The target is the Cyclic-phosphate processing Receiver domain-containing protein, possibly a single domain of it: MIMGYQLFLDDIRYPSKYYSTEMVLCRSYDEAVKYVEEHGIPEFISFDHDLGDTSDNEKTGYSFAKFLIDYMIDNGISTEFKYNIHSSNPVGADNIDSYLKAGFKYLRENM

The starting nanobody, numbered sequentially rather than by an antibody scheme: QVQLVESGGGLVQAGGSLRLSCAASRSGVYFLAVGWYRQAPGKQRELVADILNDGSTEYADSVKGRFTIARDNAKNTAYLQMNSLKPEDTAVYYCNAVLTDGEVELLWGQGTQVTVSS

All structures and effects below are a model's predictions, plausible but untested by experiment.

## Mutant 1: Leu32Ile

Leu32Ile changes a CDR1 residue that only grazes target Ser98. Predicted engagement of the target intensifies, and this becomes the working design. Ile32 now rests against Ser98, while binder Asp54 and Val104 pick up target Val91 and Ser98, respectively. Branching nearer the backbone probably suits this helical surface.

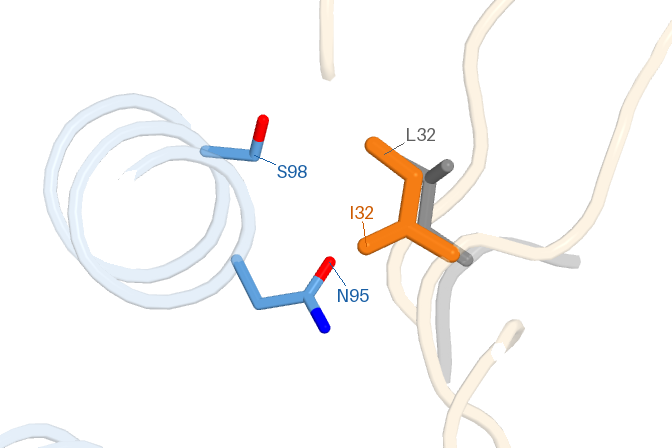
Leu32Ile beside target Asn95 and Ser98, with the old side chain gray, the new one orange and target residues blue. Throughout, dashed lines are the polar contacts of just the one model drawn; the text counts only contacts that most of the models share.

## Mutant 2: Val104Leu

Val104Leu lengthens a CDR3 side chain lying against target Ser98, Lys101 and Ala102. Carrying it, the binder is expected to bind much like the working design, so valine stays. Leucine keeps the same partners. Binder Glu105 gains a salt bridge to target Lys105 as Ile32 loses target Ser98, changes that may cancel.

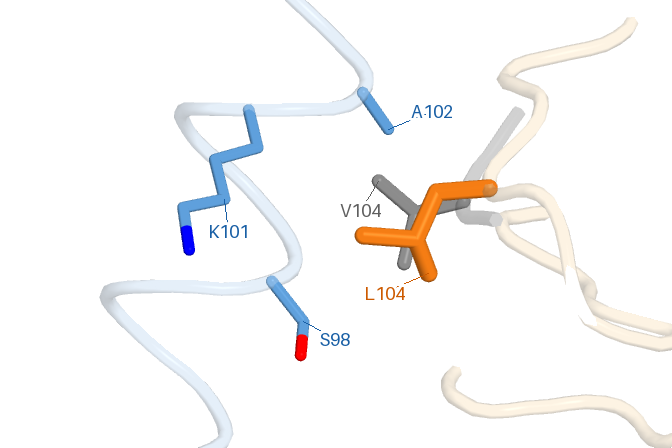
Val104Leu with target Ser98, Lys101 and Ala102.

## Mutant 3: Leu106Ser

Leu106Ser puts a small polar residue where CDR3 meets target Ala102 and Tyr106. This mutation greatly weakens predicted binding. The model cannot place the binder reliably, which suggests that nonpolar bulk matters here.

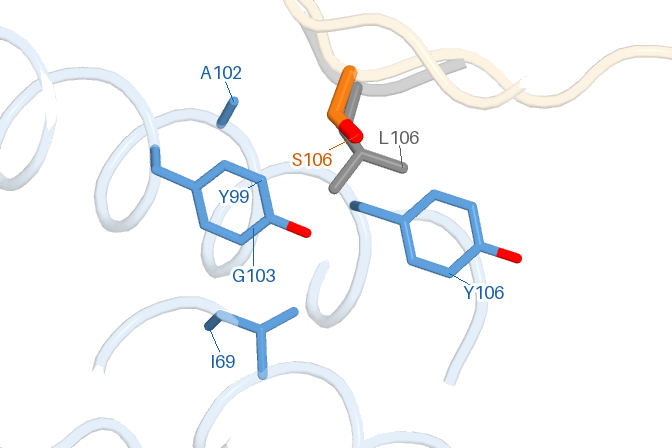
Leu106Ser overlaid on the earlier pose, near target Tyr99, Ala102 and Tyr106.

## Mutant 4: Tyr59Trp

Tyr59Trp enlarges a CDR2 residue whose backbone hydrogen-bonds to target Asn57. In this binder, it boosts predicted binding substantially and is carried forward. Trp59 keeps that bond and also leans on Asp56 and Asn57 in the target loop, so the broader ring is the likely benefit. Binder Lys64 trades a hydrogen bond to the Asp56 backbone for a salt bridge with that residue, while binder Asp61 loses its bond to Asn57.

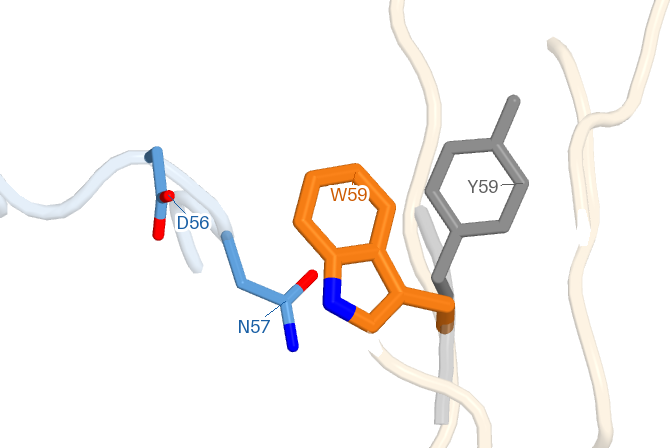
Tyr59Trp with target Asp56 and Asn57.

## Mutant 5: Leu52Phe

Leu52Phe introduces a ring where CDR2 touches target Tyr62. Modelled engagement wanes sharply. Phe52 still meets Tyr62, but binder Asp50 loses its hydrogen bond to that tyrosine, and binder Glu58 its salt bridge to target Lys66. The ring seems to disturb these polar neighbours more than new contacts from binder Tyr37 to Lys66 can repay.

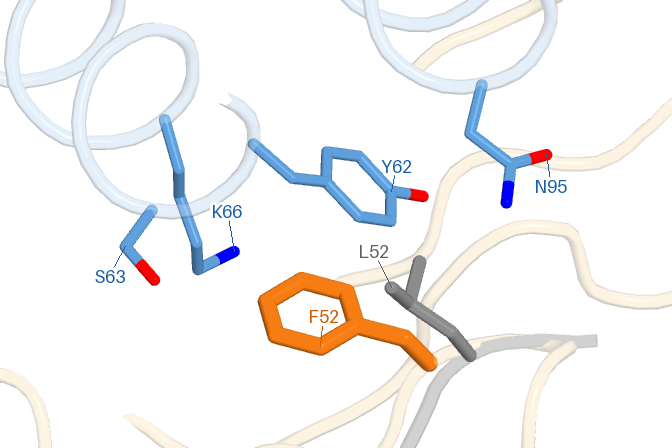
Leu52Phe with target Tyr62, Ser63, Lys66 and Asn95.

## Mutant 6: Glu58Arg

Glu58Arg reverses the charge of a CDR2 residue that forms salt bridges with target Lys59 and Lys66 and a hydrogen bond with Ser63. With it, the binder is predicted to bind far worse than the working design. No dependable complex emerges, presumably because arginine faces lysines that repel it.

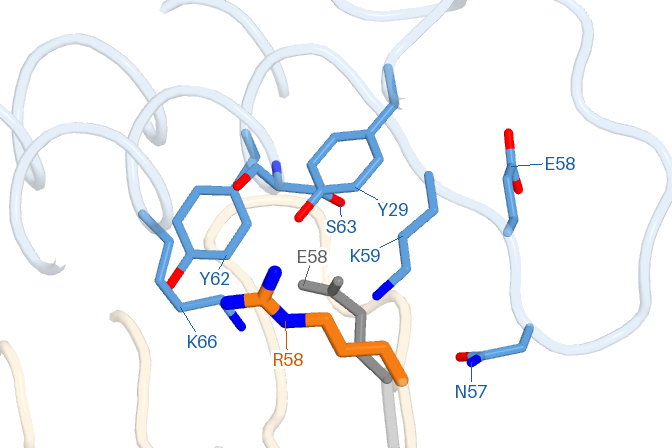
Glu58Arg overlaid on the earlier pose, near target Lys59, Ser63 and Lys66.

## Mutant 7: Asp50Tyr

Asp50Tyr replaces a CDR2 acid that hydrogen-bonds to target Tyr62 and pairs with target Lys66. The substitution weakens computed binding. Tyr50 lies against both residues, and binder Tyr37 and Asn96 gain hydrogen bonds to Lys66. That lysine, however, loses its salt bridges from binder positions 50 and 58, and neutral partners apparently compensate only in part.

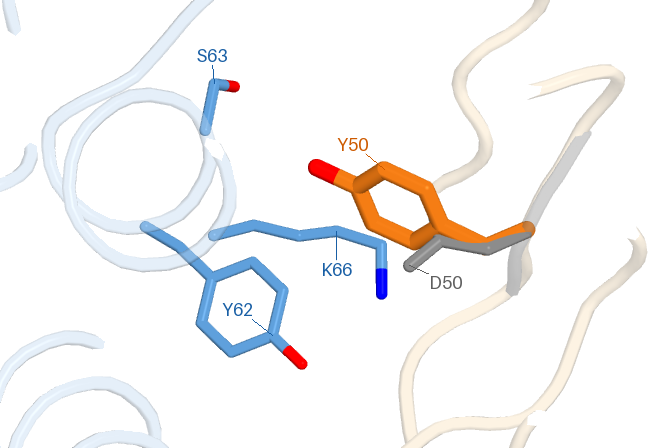
Asp50Tyr with target Tyr62, Ser63 and Lys66.

## Mutant 8: Val98Trp

Val98Trp adds bulk where CDR3 sits against target Tyr99 and Ala102. Here the mutation reduces predicted binding severely. The binder finds no convincing placement, and the space against this helix is probably too tight for an indole.

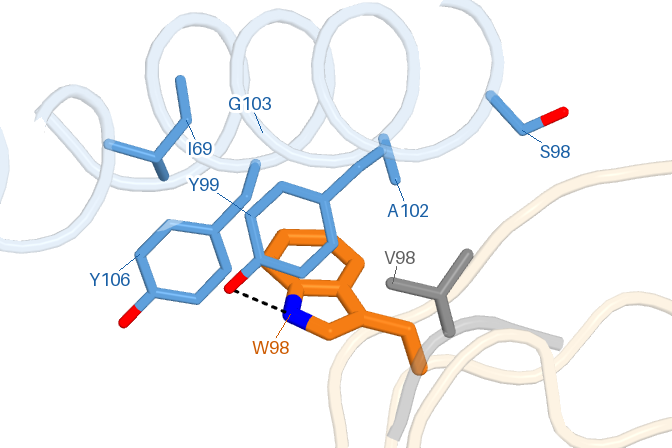
Val98Trp with target Ser98, Tyr99 and Ala102.

## Mutant 9: Asp50Asn

Asp50Asn keeps the shape but removes the charge of the CDR2 residue bonded to target Tyr62 and Lys66. Predicted engagement falls steeply, leaving no trustworthy pose. This points to the charge as important. Tyrosine may have cost less because its ring offered some packing in exchange.

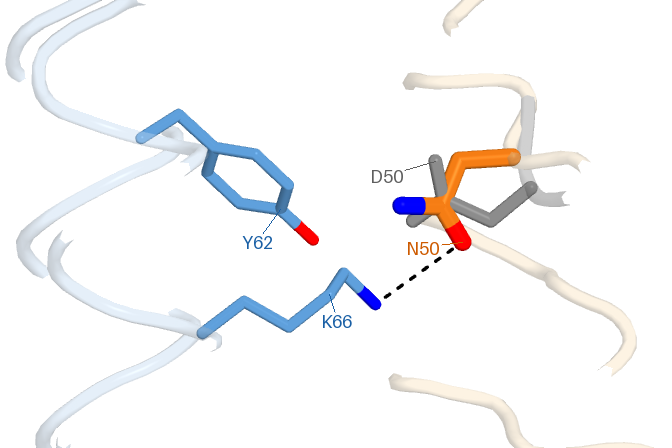
Asp50Asn with target Tyr62 and Lys66.

## Mutant 10: Asp54Ser

Asp54Ser alters a CDR2 residue that just brushes target Val91 and Asn95. Carrying it, the binder is expected to bind far worse than the working design. The model settles on no clear complex, and such faint contacts do not explain so large a loss.

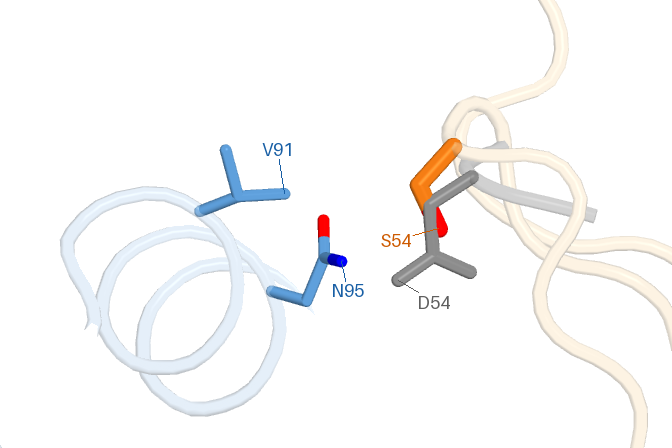
Asp54Ser with target Val91 and Asn95.

## Mutant 11: Glu105Pro

Glu105Pro removes a CDR3 acid lying near the like charge of target Glu109. This change greatly weakens modelled binding. Pro105 touches target Lys105 and Tyr106, but binder Val104 loses target Lys101 and Ala102, and binder Leu106 loses target Tyr106. Proline's constrained backbone probably pulls both neighbours out of position.

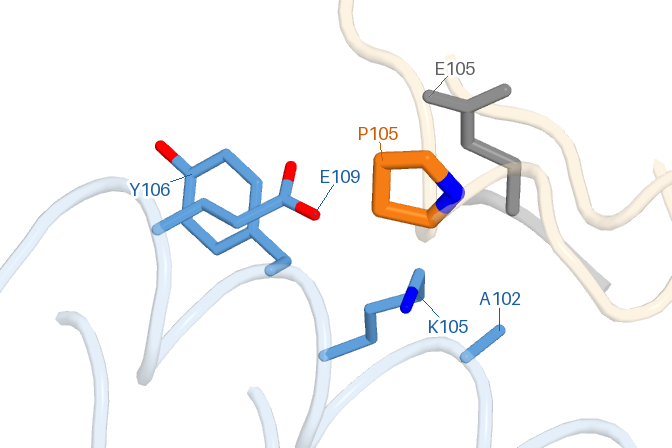
Glu105Pro with target Ala102, Lys105, Tyr106 and Glu109.

## Mutant 12: Leu106Met

Leu106Met puts a longer, unbranched chain at the CDR3 contact with target Ala102 and Tyr106. In this binder, it boosts predicted binding and joins the working design. Met106 keeps both partners and also reaches target Ile69, Tyr99 and Gly103, apparently threading into a pocket between helices. Binder Glu105 is also no longer close to target Glu109, which may help.

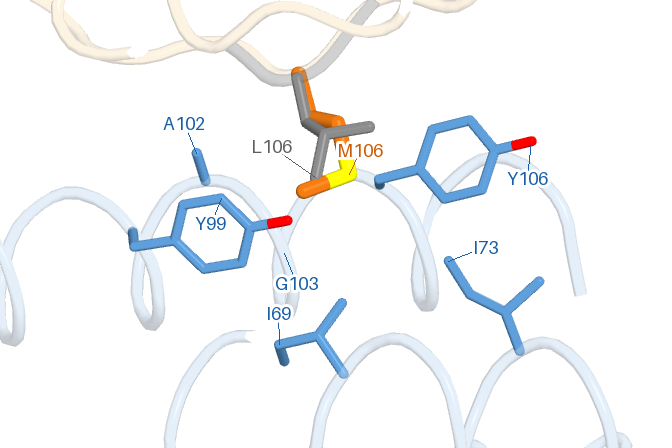
Leu106Met with target Ile69, Tyr99, Ala102, Gly103 and Tyr106.

## Mutant 13: Glu105Ala

Glu105Ala trims a CDR3 side chain that now only skims target Ala102. Computed engagement persists essentially unchanged, and glutamate stays. Alanine makes glancing contact with target Ala102 and Lys105. The acid looks dispensable, supporting the idea that proline's cost came from the backbone.

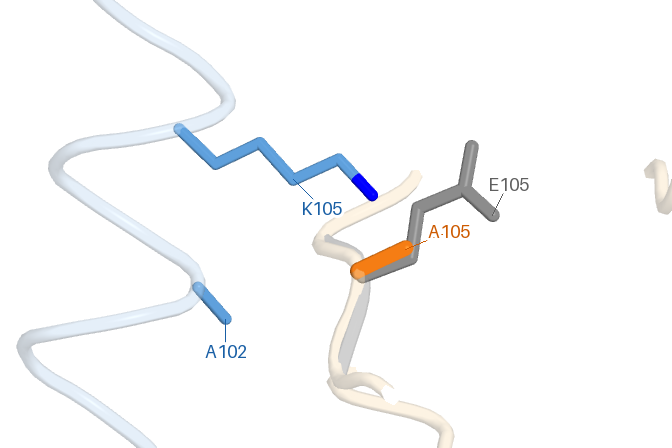
Glu105Ala with target Ala102 and Lys105.

## Mutant 14: Trp59Tyr

Trp59Tyr restores the original CDR2 residue where tryptophan covers target Asp56 and Asn57. The reverted binder is predicted to bind worse than the working design, which keeps Trp59. The backbone bond to Asn57 survives, but the ring packing goes, as does that of binder Glu58 against target Ser63. Renewed contacts from binder Lys64 to the target loop seem unable to replace the indole.

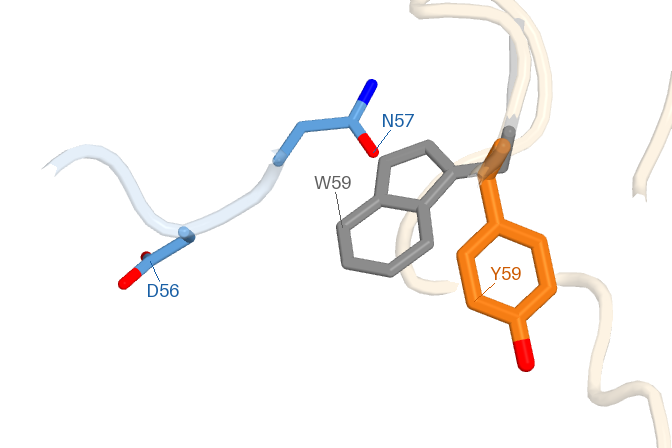
Trp59Tyr with target Asp56 and Asn57.

## Mutant 15: Leu52Ile

Leu52Ile moves the branch of a CDR2 side chain now touching target Tyr62 and Asn95. The swap leaves predicted binding about as it is and is not adopted. Isoleucine holds Tyr62 and gives up Asn95. Unlike phenylalanine, it is presumably compact enough to spare the nearby polar bonds.

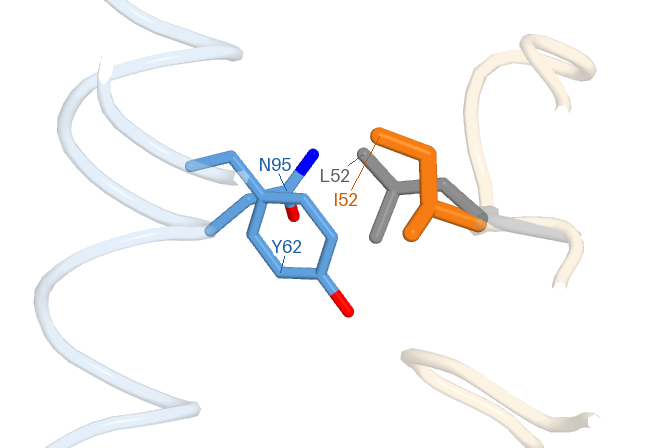
Leu52Ile with target Tyr62 and Asn95.

## Mutant 16: Asp50Val

Asp50Val makes the CDR2 partner of target Tyr62 and Lys66 nonpolar. In this binder, it reduces expected binding drastically, and the model yields no reliable arrangement. Valine can form neither side-chain bond, again implying a need for the carboxylate.

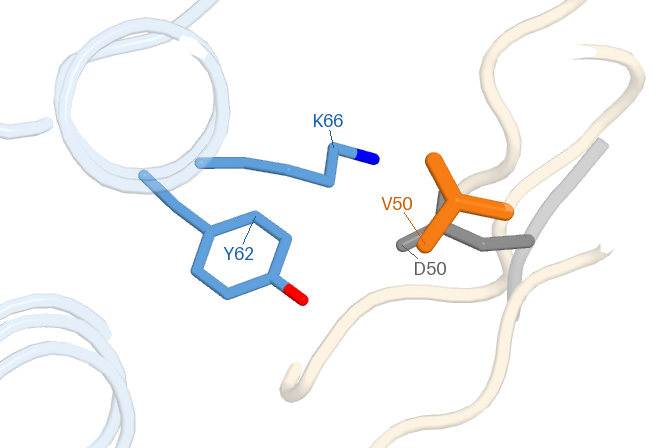
Asp50Val overlaid on the earlier pose, near target Tyr62 and Lys66.

## Mutant 17: Ala33Ser

Ala33Ser adds a hydroxyl to a CDR1 residue in marginal contact with target Tyr62. Predicted engagement holds roughly steady, so alanine stays. Ser33 does hydrogen-bond to Tyr62, but that may only repay the cost of shedding water.

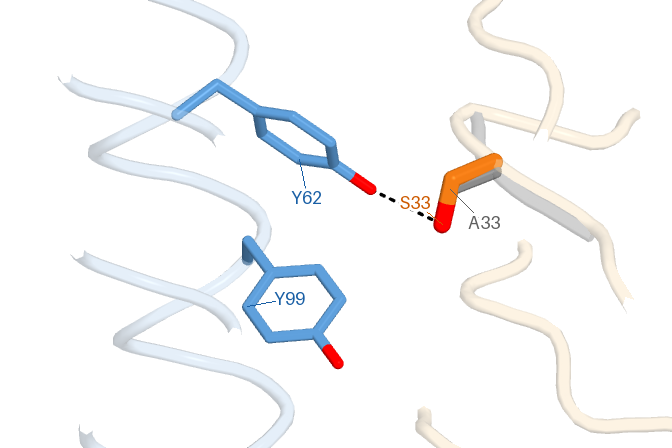
Ala33Ser with target Tyr62 and Tyr99.

## Mutant 18: Met106Val

Met106Val shortens the CDR3 residue lodged among target Ile69, Tyr99, Ala102, Gly103 and Tyr106. Carrying valine, the binder is predicted to bind far worse than the working design. Its placement becomes uncertain, as with serine, suggesting that the side chain needs reach as well as hydrophobicity.

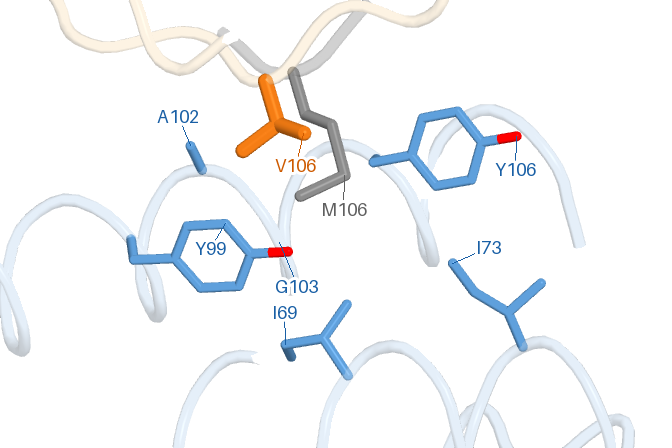
Met106Val overlaid on the earlier pose, near target Ile69, Tyr99 and Tyr106.

## Mutant 19: Met106Trp

Met106Trp brings a large ring to the same CDR3 site, among target Ile69, Tyr99 and Tyr106. This mutation greatly weakens computed binding. Tryptophan keeps methionine's partners and adds target Ile73, and binder Glu58 and Glu105 gain contacts with target lysines. Yet binder Ile32 and Leu47 come away from target Ser98 and Lys66, respectively, and binder Asp50 loses its bond to target Tyr62. The ring probably levers the rest of the interface out of register.

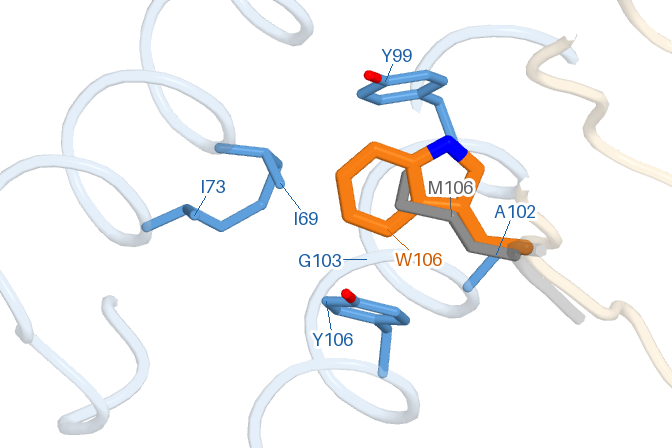
Met106Trp with target Ile69, Ile73, Tyr99 and Tyr106.

## The final design

The best design combines Leu32Ile, Tyr59Trp and Leu106Met. Its interface is modelled with confidence, and it is predicted to bind far better than the starting nanobody.

Its sequence: QVQLVESGGGLVQAGGSLRLSCAASRSGVYFIAVGWYRQAPGKQRELVADILNDGSTEWADSVKGRFTIARDNAKNTAYLQMNSLKPEDTAVYYCNAVLTDGEVEMLWGQGTQVTVSS

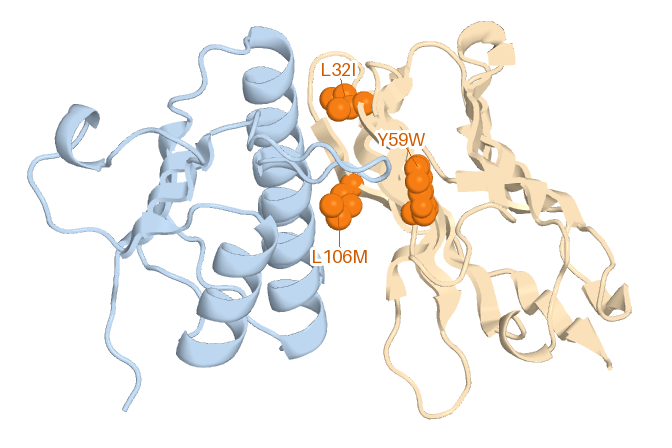
The final complex, with the target pale blue, the binder pale orange and side chains that differ from the start as orange spheres.

## What this target wants

The predictions favor acids at binder positions 50 and 58, which together engage target Lys59, Tyr62, Ser63 and Lys66. Beside them, they favor a compact aliphatic residue at 52 and tryptophan at 59 to cover the target's Asp56–Asn57 loop. Binder Asp54 is worth keeping, though the reason is unclear.

Along the target helix from Ser98 to Tyr106, they favor closely fitted nonpolar side chains on the binder: isoleucine at 32, valine at 98 and a long, flexible methionine at 106. Modest changes at binder positions 33, 104 and 105 are tolerated without clear gain.

They argue against neutralizing binder position 50, reversing the charge at 58, putting proline at 105, shortening 106, or placing large rings at 52, 98 or 106. Added contact appears to help only when the rest of the interface stays seated.